Designing a minibinder for the lysine N-acyltransferase MbtK

Target, MbtK from Streptomycetaceae: MTSNALPAITLAPIDVDDAELLHAWWNEPSVAYEWGNWPTPLSAMRERIERDIEDTNQDNFLVLREDGTPVGAVFLGDQSMADGTARIRFLVDPEHRGRGYARAAVDAAVDFAFGELPLYRLDADPHTTNAPALAALAGAGFTHEGVKRSACIHRGRRLDLAVLSLLRPEWEAMERPRSWDR

Starting binder, 63 residues: MDEEVEELFELAELAIKGKLKPEEQERFIELQVKMLDKLSGEEAIEIYKKYKKWLKRRMREKR

The two are predicted to dock like this:
């Protein structure tokens, strides 16, 4: 066993009652920078959550530690069954960073995506400057495929996005415990 | 007649009826992945919608 044992977490479907928490995270400066968020009112967040609940191509989860405390979120979107693909995005509450929750969340999301959905490929595209997200994705087995140059803008500056992916055969070959086995 | 395609559509019917069992869920995932390059994109999307409605209902019921 490695010395980097991850914290135990579970994924819980986001419901409209989580809107205030998500709104607070969404508007937190470091999260807004990493995601390129525009400020949104709480009512718009509730409406987005309601739409996502009914959208068969979107699955959104809170990341809960064992005592039920929300420490982050995972968004599995842009699901395309014509191609068997989806895109993962994730965040960790700034107050809970540095404790392995990002990597634990990515592992759990990967296990949901391949174990519960008929996907072949997962995409992730964090800012190239987001070292924690890049480390979590690399640790979860994602492959760095390249960089989308000047792919987004935040506070008047253009930023690059990293292009990372994980394939179903790579997930199937992993020897780590699956999240449903914990 | 392709037996696995028949099985796939039968599993989709079980999902619509809310009668899909856990072992049938695993088989349904396996067949959807296996058949991605044999179904039209339209057929793959429709089968996935049936599965996802069942799965999302099941996730809500596990509270």
């Amino acid at each position: 066993m490695t010395s980097n044992a991850l914290p135990a977490i579970t994924l819980a479907p986001i419901d409209v009652d989580d809107a205030e928490l998500l709104h607070a995270w969404w508007n937190e400066p470091s999260v807004a920078y990493e995601w390129g968020n525009w400020p949104t009112p709480l009512s718009a967040m509730r409406e987005r959550i309601e739409r996502d609940i009914e959208d068969t191509n979107q699955d959104n989860f809170l990341v809960l530690r064992e005592d039920g405390t929300p420490v982050g979120a995972v968004f599995l979107g842009d699901q395309s069954m014509a191609d068997g693909t989806a895109r993962i995005r994730f965040l960790v509450d700034p107050e809970h960073r540095g404790r392995g929750y990002a990597r634990a969340a990515v592992d759990a999301a990967v296990d949901f995506a391949f174990g519960e959905l008929p996907l072949y490929r997962l995409d992730a595209d964090p800012h190239t400057t987001n070292a924690p997200a890049l480390a979590a994705l690399a640790g979860a087995g994602f492959t760095h495929e390249g960089v989308k140059r000047s792919a987004c803008i935040h506070r008047g500056r253009r930023l690059d996005l990293a292009v990372l992916s994980l394939l179903r055969p790579e997930w199937e070959a992993m020897e780590r415990p699956r999240s449903w086995d914990r | 007649m392709d037996e696995e395609v028949e099985e796939l559509f039968e599993l989709a019917e079980l999902a619509i009826k809310g009668k899909l069992k856990p072992e049938e869920q695993e088989r349904f995932i396996e067949l959807q992945v296996k058949m991605l390059d044999k179904l039209s994109g339209e057929e793959a999307i429709e089968i996935y919608k049936k599965y996802k409605k069942w799965l999302k209902r099941r996730m809500r019921e596990k509270r």

The binder's second helix lies against the target's Glu116 and Pro118. Its third helix meets the target's Phe112, Met81 and the acidic stretch from Asp52 to Asp59. All structures and binding outcomes here are computer predictions, not measurements. Each variant is made from, and compared with, the parent sequence, meaning the best design so far. Residues are the binder's unless assigned to the target.

1. Q: Is Leu55→Phe a predicted downgrade from the parent sequence? A: Yes, a large one. Leu55, in helix 3, rests on target Phe112, whereas the variant has no reliable docked structure. A rigid ring may fit poorly where a smaller aliphatic side chain sits.

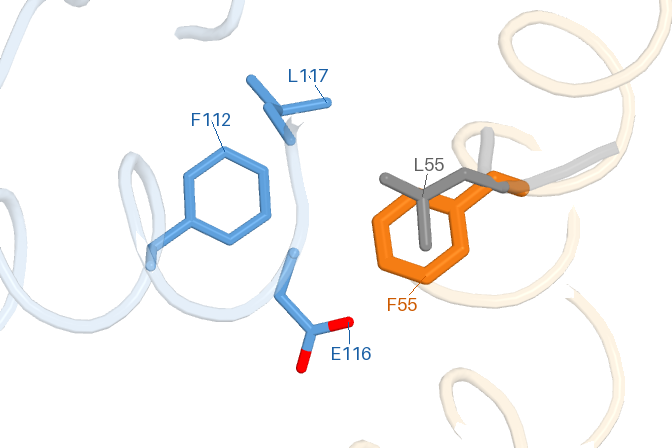
Leu55→Phe near target Phe112, Glu116 and Leu117, with the old side chain gray, the new one orange and target residues blue. Each close-up shows one of several predicted models, with close polar atoms joined by dashes; the description keeps to bonds found in a majority of the models.

2. Q: Is Ile29→Asp computed to be beneficial, detrimental or neutral? A: Highly detrimental. Ile29, in helix 2, lies against target Glu116 and Pro118. The variant cannot be placed with confidence, plausibly because aspartate removes nonpolar surface and brings negative charge near that glutamate.

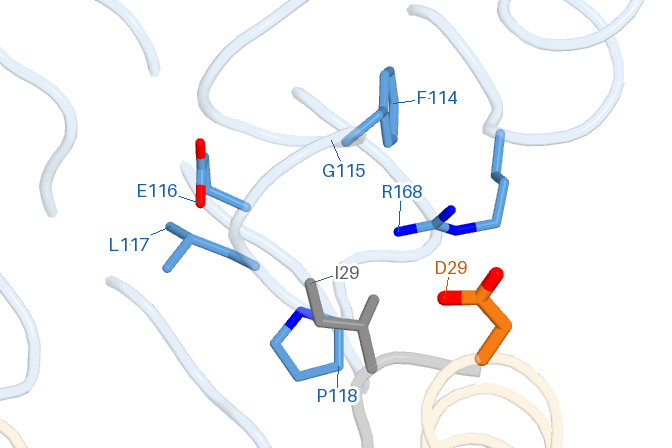
Ile29→Asp, overlaid on the parent's pose, near target Glu116 and Pro118.

3. Q: Does Lys52→Leu make a better or worse predicted binder? A: A much worse one. From helix 3, Lys52 forms a salt bridge with target Asp59, hydrogen-bonds to target Gln79 and the Thr56 backbone, and touches target Leu117. Leucine can make none of those polar links, which probably explains why the variant's placement becomes uncertain.

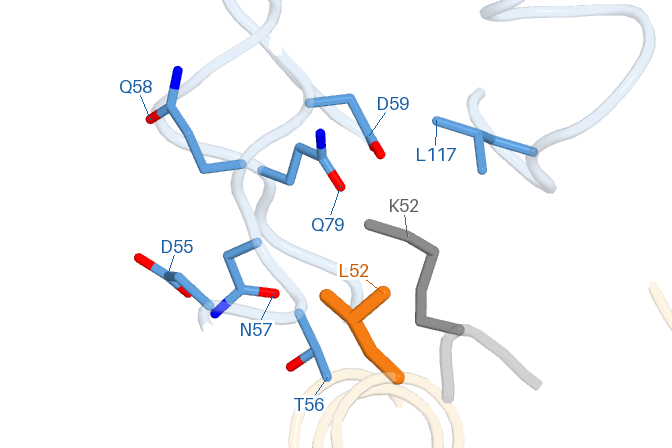
Lys52→Leu, overlaid on the parent's pose, near target Thr56, Asp59 and Gln79.

4. Q: Good or bad for predicted binding: Val33→Glu + Lys56→Tyr? A: Very bad. Val33 touches target Pro118 and Arg168, while Lys56 hydrogen-bonds to the backbone of target Asp52, Ile53, Asp55 and Gln58. No dependable complex emerges. Tyrosine is unlikely to replace an amine among so many backbone groups, but either edit could be responsible.

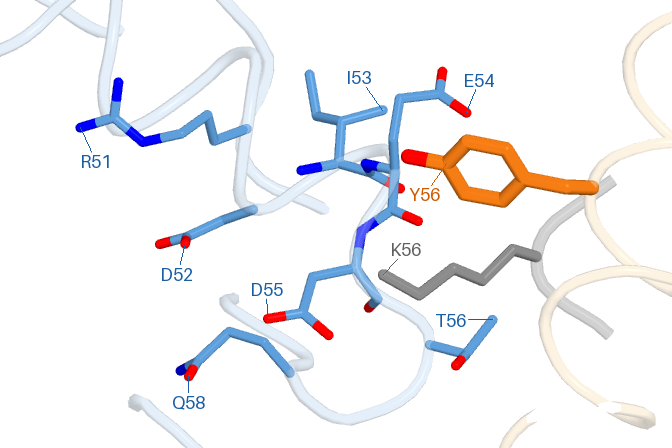
Lys56→Tyr, overlaid on the parent's pose, near target Asp52, Ile53, Asp55 and Gln58.

5. Q: Is the Gln25→Arg variant expected to bind more strongly than the parent sequence? A: Yes, more strongly. In helix 2, glutamine's hydrogen bond to target Glu116 becomes a salt bridge, and arginine also lies against target Trp180. Charge and reach probably both help. Nearby, Phe28 gains contact with target Glu116, and Ile29 shifts to target Gly115 and Trp180. The edit is carried forward.

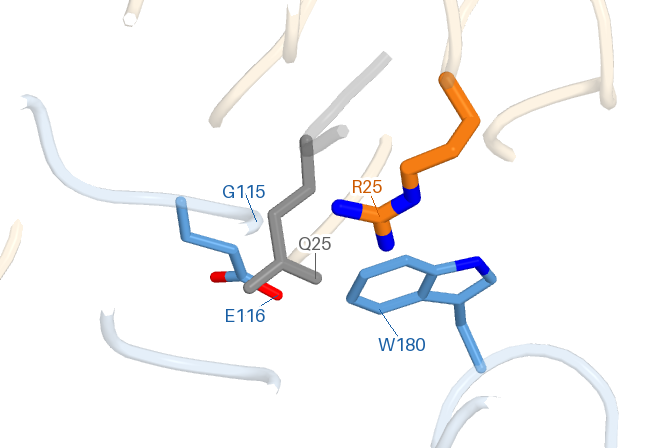
Gln25→Arg, with the old binder overlaid on the new pose, near target Glu116 and Trp180.

6. Q: Should Arg25→Asp + Arg60→Met count as a predicted downgrade? A: Yes, a severe one. Arg25 pairs with target Glu116, and Arg60 rests on target Pro13 and Ile53. The variant finds no convincing position. Aspartate would be expected to repel the glutamate, although the two edits are not separated.

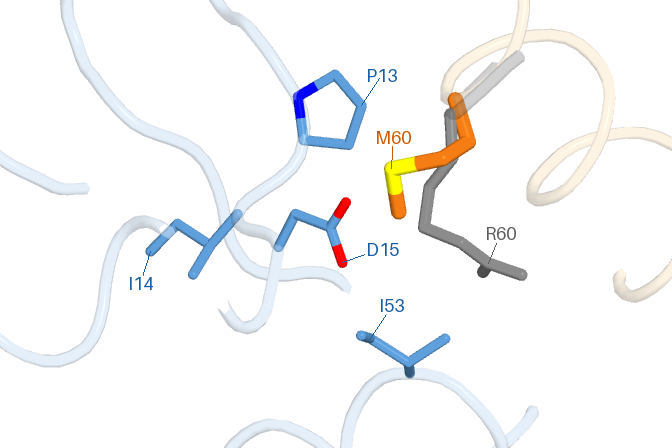
Arg60→Met near target Pro13 and Ile53.

7. Q: Which label fits the prediction for Phe28→Lys + Gln32→Leu: beneficial, detrimental or neutral? A: Highly beneficial. Phe28 only lies against target Glu116, whereas Lys28 forms a salt bridge with it and hydrogen-bonds to the target's Gly115 backbone. Leu32 gives up glutamine's hydrogen bond to the target's Glu116 backbone but covers target Gly115 through Pro118, and Tyr51 now bonds to that backbone. Added charge pairing and nonpolar cover may both contribute. Both edits join the parent sequence.

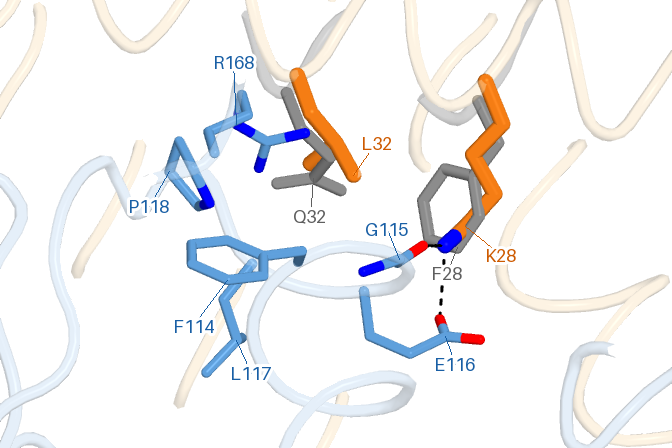
Phe28→Lys + Gln32→Leu near target Gly115, Glu116, Leu117 and Pro118.

8. Q: Does Tyr48→Phe give a better or worse modelled binder? A: A worse one. Either ring sits on target Met81 and Pro118, so the position's own contacts do not explain the drop. Removing the hydroxyl may unsettle helix 3, since Ile45 leaves target Ala82 and Lys56 loses its salt bridge to target Asp59.

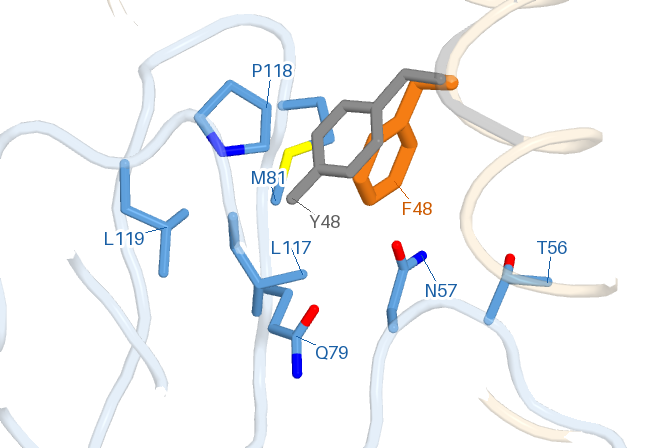
Tyr48→Phe near target Gln79, Met81 and Pro118.

9. Q: Is Ile45→Val good or bad for computed binding? A: Bad. Ile45, in helix 3, spans target Met81 and Ala82, while valine only grazes Met81. One carbon shorter, it seems unable to cover both. Leu55 also loses contact with target Phe112.

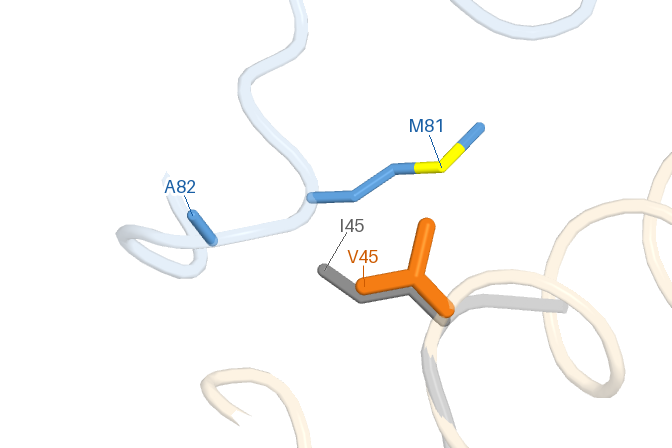
Ile45→Val near target Met81 and Ala82.

10. Q: Is Ile45→Val + Tyr48→Phe predicted to bind more strongly than the parent sequence? A: No, more weakly. Phe48 keeps tyrosine's contacts, but Val45 reaches only target Ala82, and the salt bridge from Lys56 to target Asp59 is again missing. Neither edit makes up for the other.

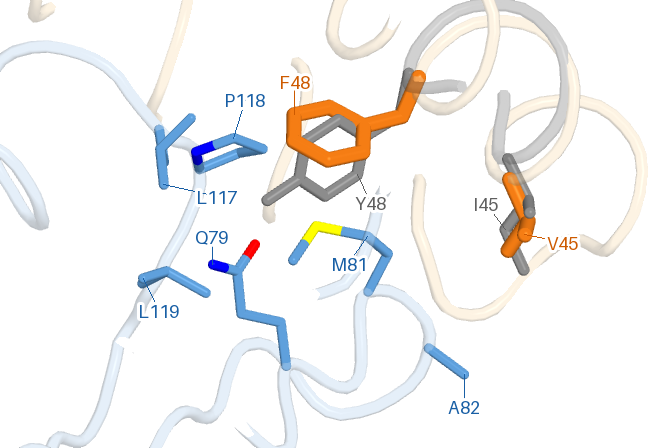
Ile45→Val + Tyr48→Phe near target Met81, Ala82 and Pro118.

11. Q: Is Gly41→Val + Met59→Leu a downgrade in the prediction? A: Yes, a large one. Loop position 41 has no lasting target contact with either residue. Met59, in helix 3, touches target Phe61 and Phe112, while leucine keeps only Phe112. Ile45, Lys52 and Leu55 also lose contacts. This variant alone cannot show which edit matters.

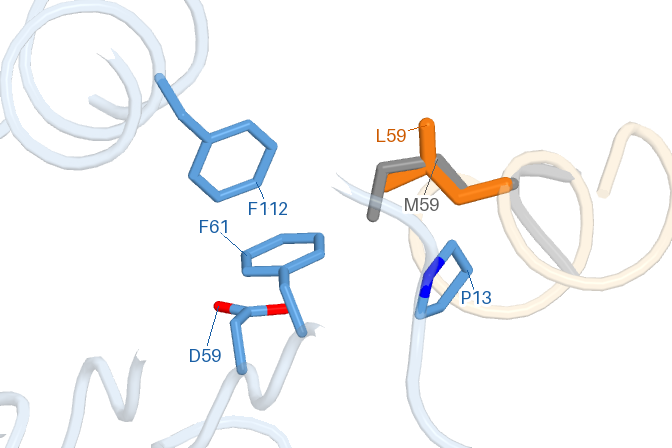
Met59→Leu near target Phe61 and Phe112.

12. Q: Is Met59→Leu alone predicted to be beneficial, detrimental or neutral? A: Neutral, and the parent sequence stays. Leucine again keeps target Phe112 and loses target Phe61, so the latter contact appears dispensable. That points to Gly41→Val in the previous variant, perhaps because the loop needs a backbone shape that glycine adopts more easily.

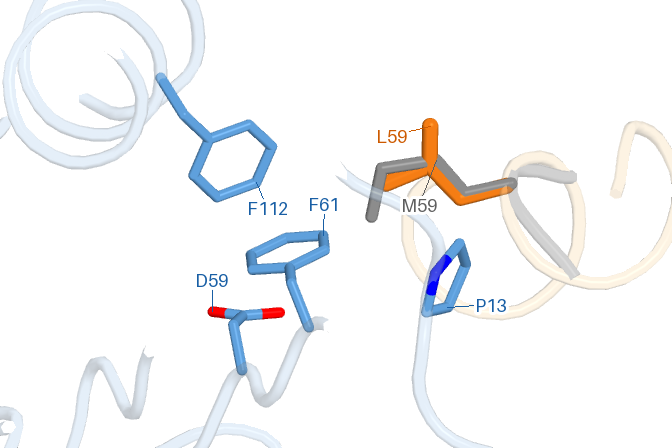
Met59→Leu near target Pro13, Phe61 and Phe112.

13. Q: Does Lys17→Glu + Met59→Glu make a better or worse predicted binder? A: A worse one. Position 17, in helix 1, has no steady contact either way. Glu59 still touches target Phe112 but sits close to target Asp59, which loses its salt bridge with Lys56. Repulsion is a likely cause, though an indirect effect of Glu17 remains possible.

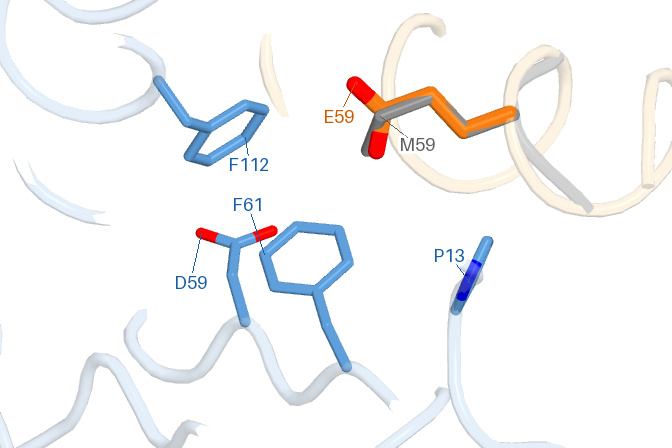
Met59→Glu near target Asp59, Phe61 and Phe112.

14. Q: Good or bad for modelled binding: Leu32→Gln + Leu36→Val? A: Very bad. Gln32 loses leucine's contact with target Gly115. Leu36 covers target Pro118, Leu119 and Tyr120, whereas Val36 touches target Met81 and Pro118. Met35 also leaves target Pro118. Together, the edits appear to thin helix 2's nonpolar cover of this loop.

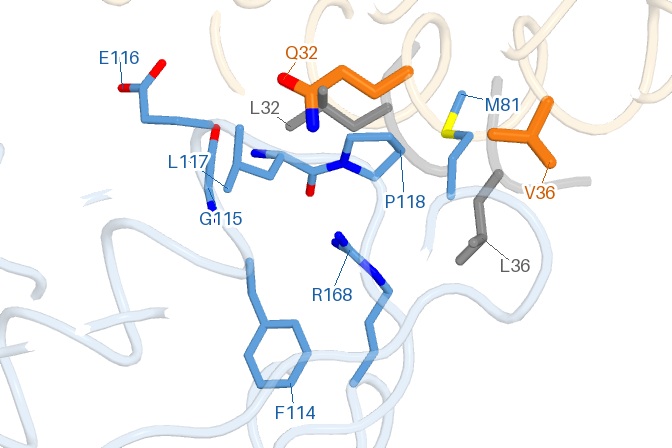
Leu32→Gln + Leu36→Val near target Met81, Gly115 and Pro118.

15. Q: Is Leu55→Gln + Arg63→Lys expected to bind more strongly than the parent sequence? A: No, far more weakly. Gln55 trades packing on target Phe112 for a hydrogen bond to the target's Glu116 backbone. At the binder's tip, Lys63 preserves arginine's links to target Pro13 and Asp18, losing only target Ala12. Position 55 is the likelier cause, given its sensitivity in variant 1, but it is not isolated here.

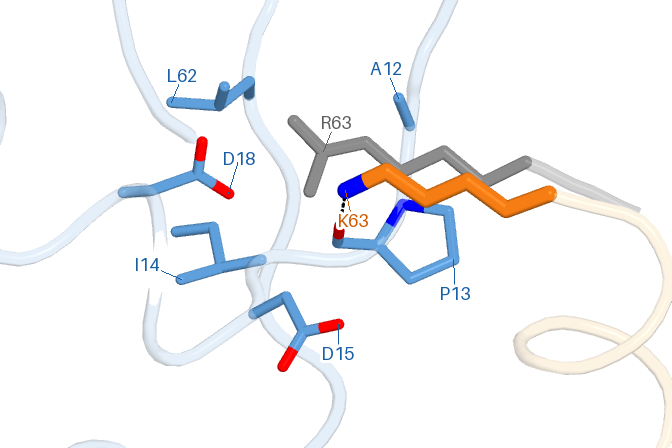
Arg63→Lys near target Ala12, Pro13 and Asp18.

16. Q: Should Ala44→Thr + Met59→Leu be considered a predicted downgrade? A: No, an upgrade. Leu59 retains target Phe112 without target Phe61, and neither residue at position 44 touches the target consistently. Since Met59→Leu alone is neutral, the gain seems to need Thr44, although the contacts do not show why. Both edits are carried forward.

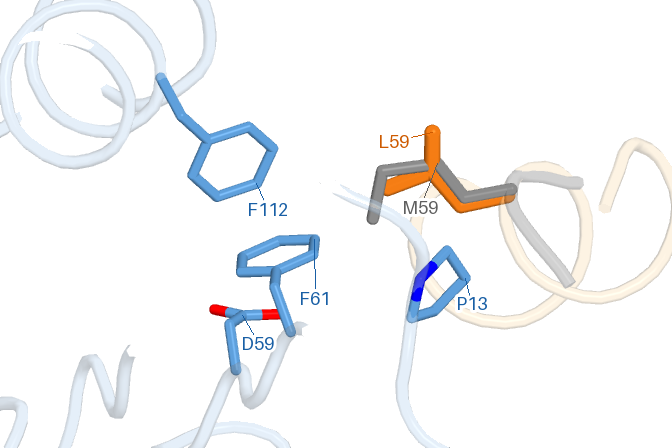
Met59→Leu near target Asp59, Phe61 and Phe112.

17. Q: Is Tyr51→Trp + Leu59→Met computed to be beneficial, detrimental or neutral? A: Highly detrimental. Tyr51 hydrogen-bonds to the target's Glu116 backbone, while tryptophan instead leans on target Leu117. Ile45, Lys52 and Leu55 lose contacts too. Both residues at position 59 touch target Phe112 and were comparable earlier, so suspicion falls on tryptophan's bulk and missing hydroxyl.

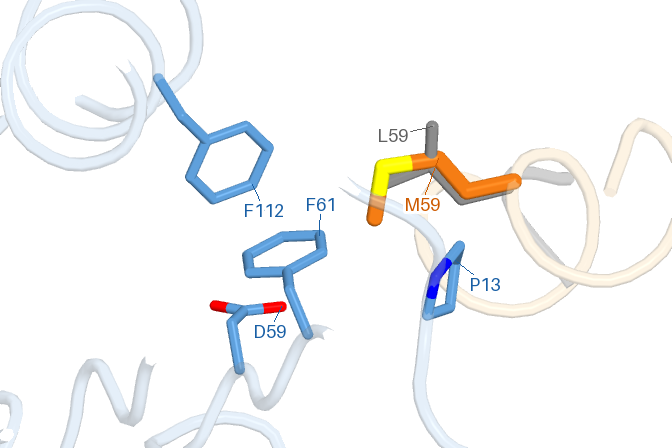
Leu59→Met near target Phe61 and Phe112.

18. Q: Does Lys49→Arg make a better or worse predicted binder? A: Neither; it stays comparable and is not kept. Both long, positive side chains reach from helix 3 to target Met81, and arginine adds no new contact.

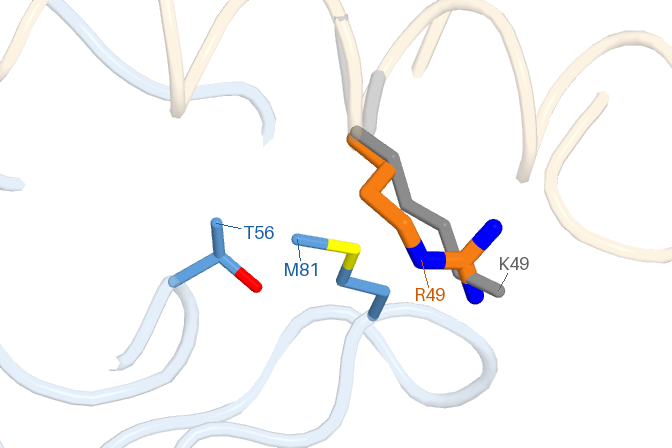
Lys49→Arg near target Thr56 and Met81.

The best design is variant 16, which carries Gln25→Arg + Phe28→Lys + Gln32→Leu + Ala44→Thr + Met59→Leu. It is predicted to bind far better than the starting design, with a confidently modelled interface.

Final binder: MDEEVEELFELAELAIKGKLKPEERERKIELLVKMLDKLSGEETIEIYKKYKKWLKRRLREKR

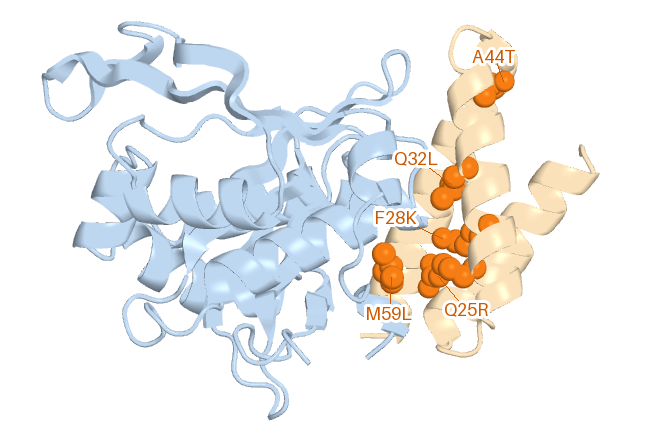
The final complex, with the target pale blue, the binder pale orange and side chains that differ from the start as orange spheres.

Against this target, the predictions favor positive side chains facing two acidic regions: Arg25 and Lys28 at target Glu116, and Lys52 and Lys56 at target Asp59 and the neighboring backbone. They also favor close nonpolar packing, with Leu32 and Leu36 over the target's Pro118 loop, Ile45 across target Met81 and Ala82, and Leu55 on target Phe112, where position 59 accepts leucine or methionine. Tyrosine is preferred at 48 and probably 51, while 49 takes lysine or arginine. Thr44 appears helpful for unexplained reasons.

The predictions disfavor aspartate at 29, leucine at 52, phenylalanine at 48 or 55, and valine at 45. Less certainly, because these edits come paired with others, they argue against acidic residues at 25 and 59, polar or shorter replacements for the interface leucines, and valine in place of the loop's Gly41.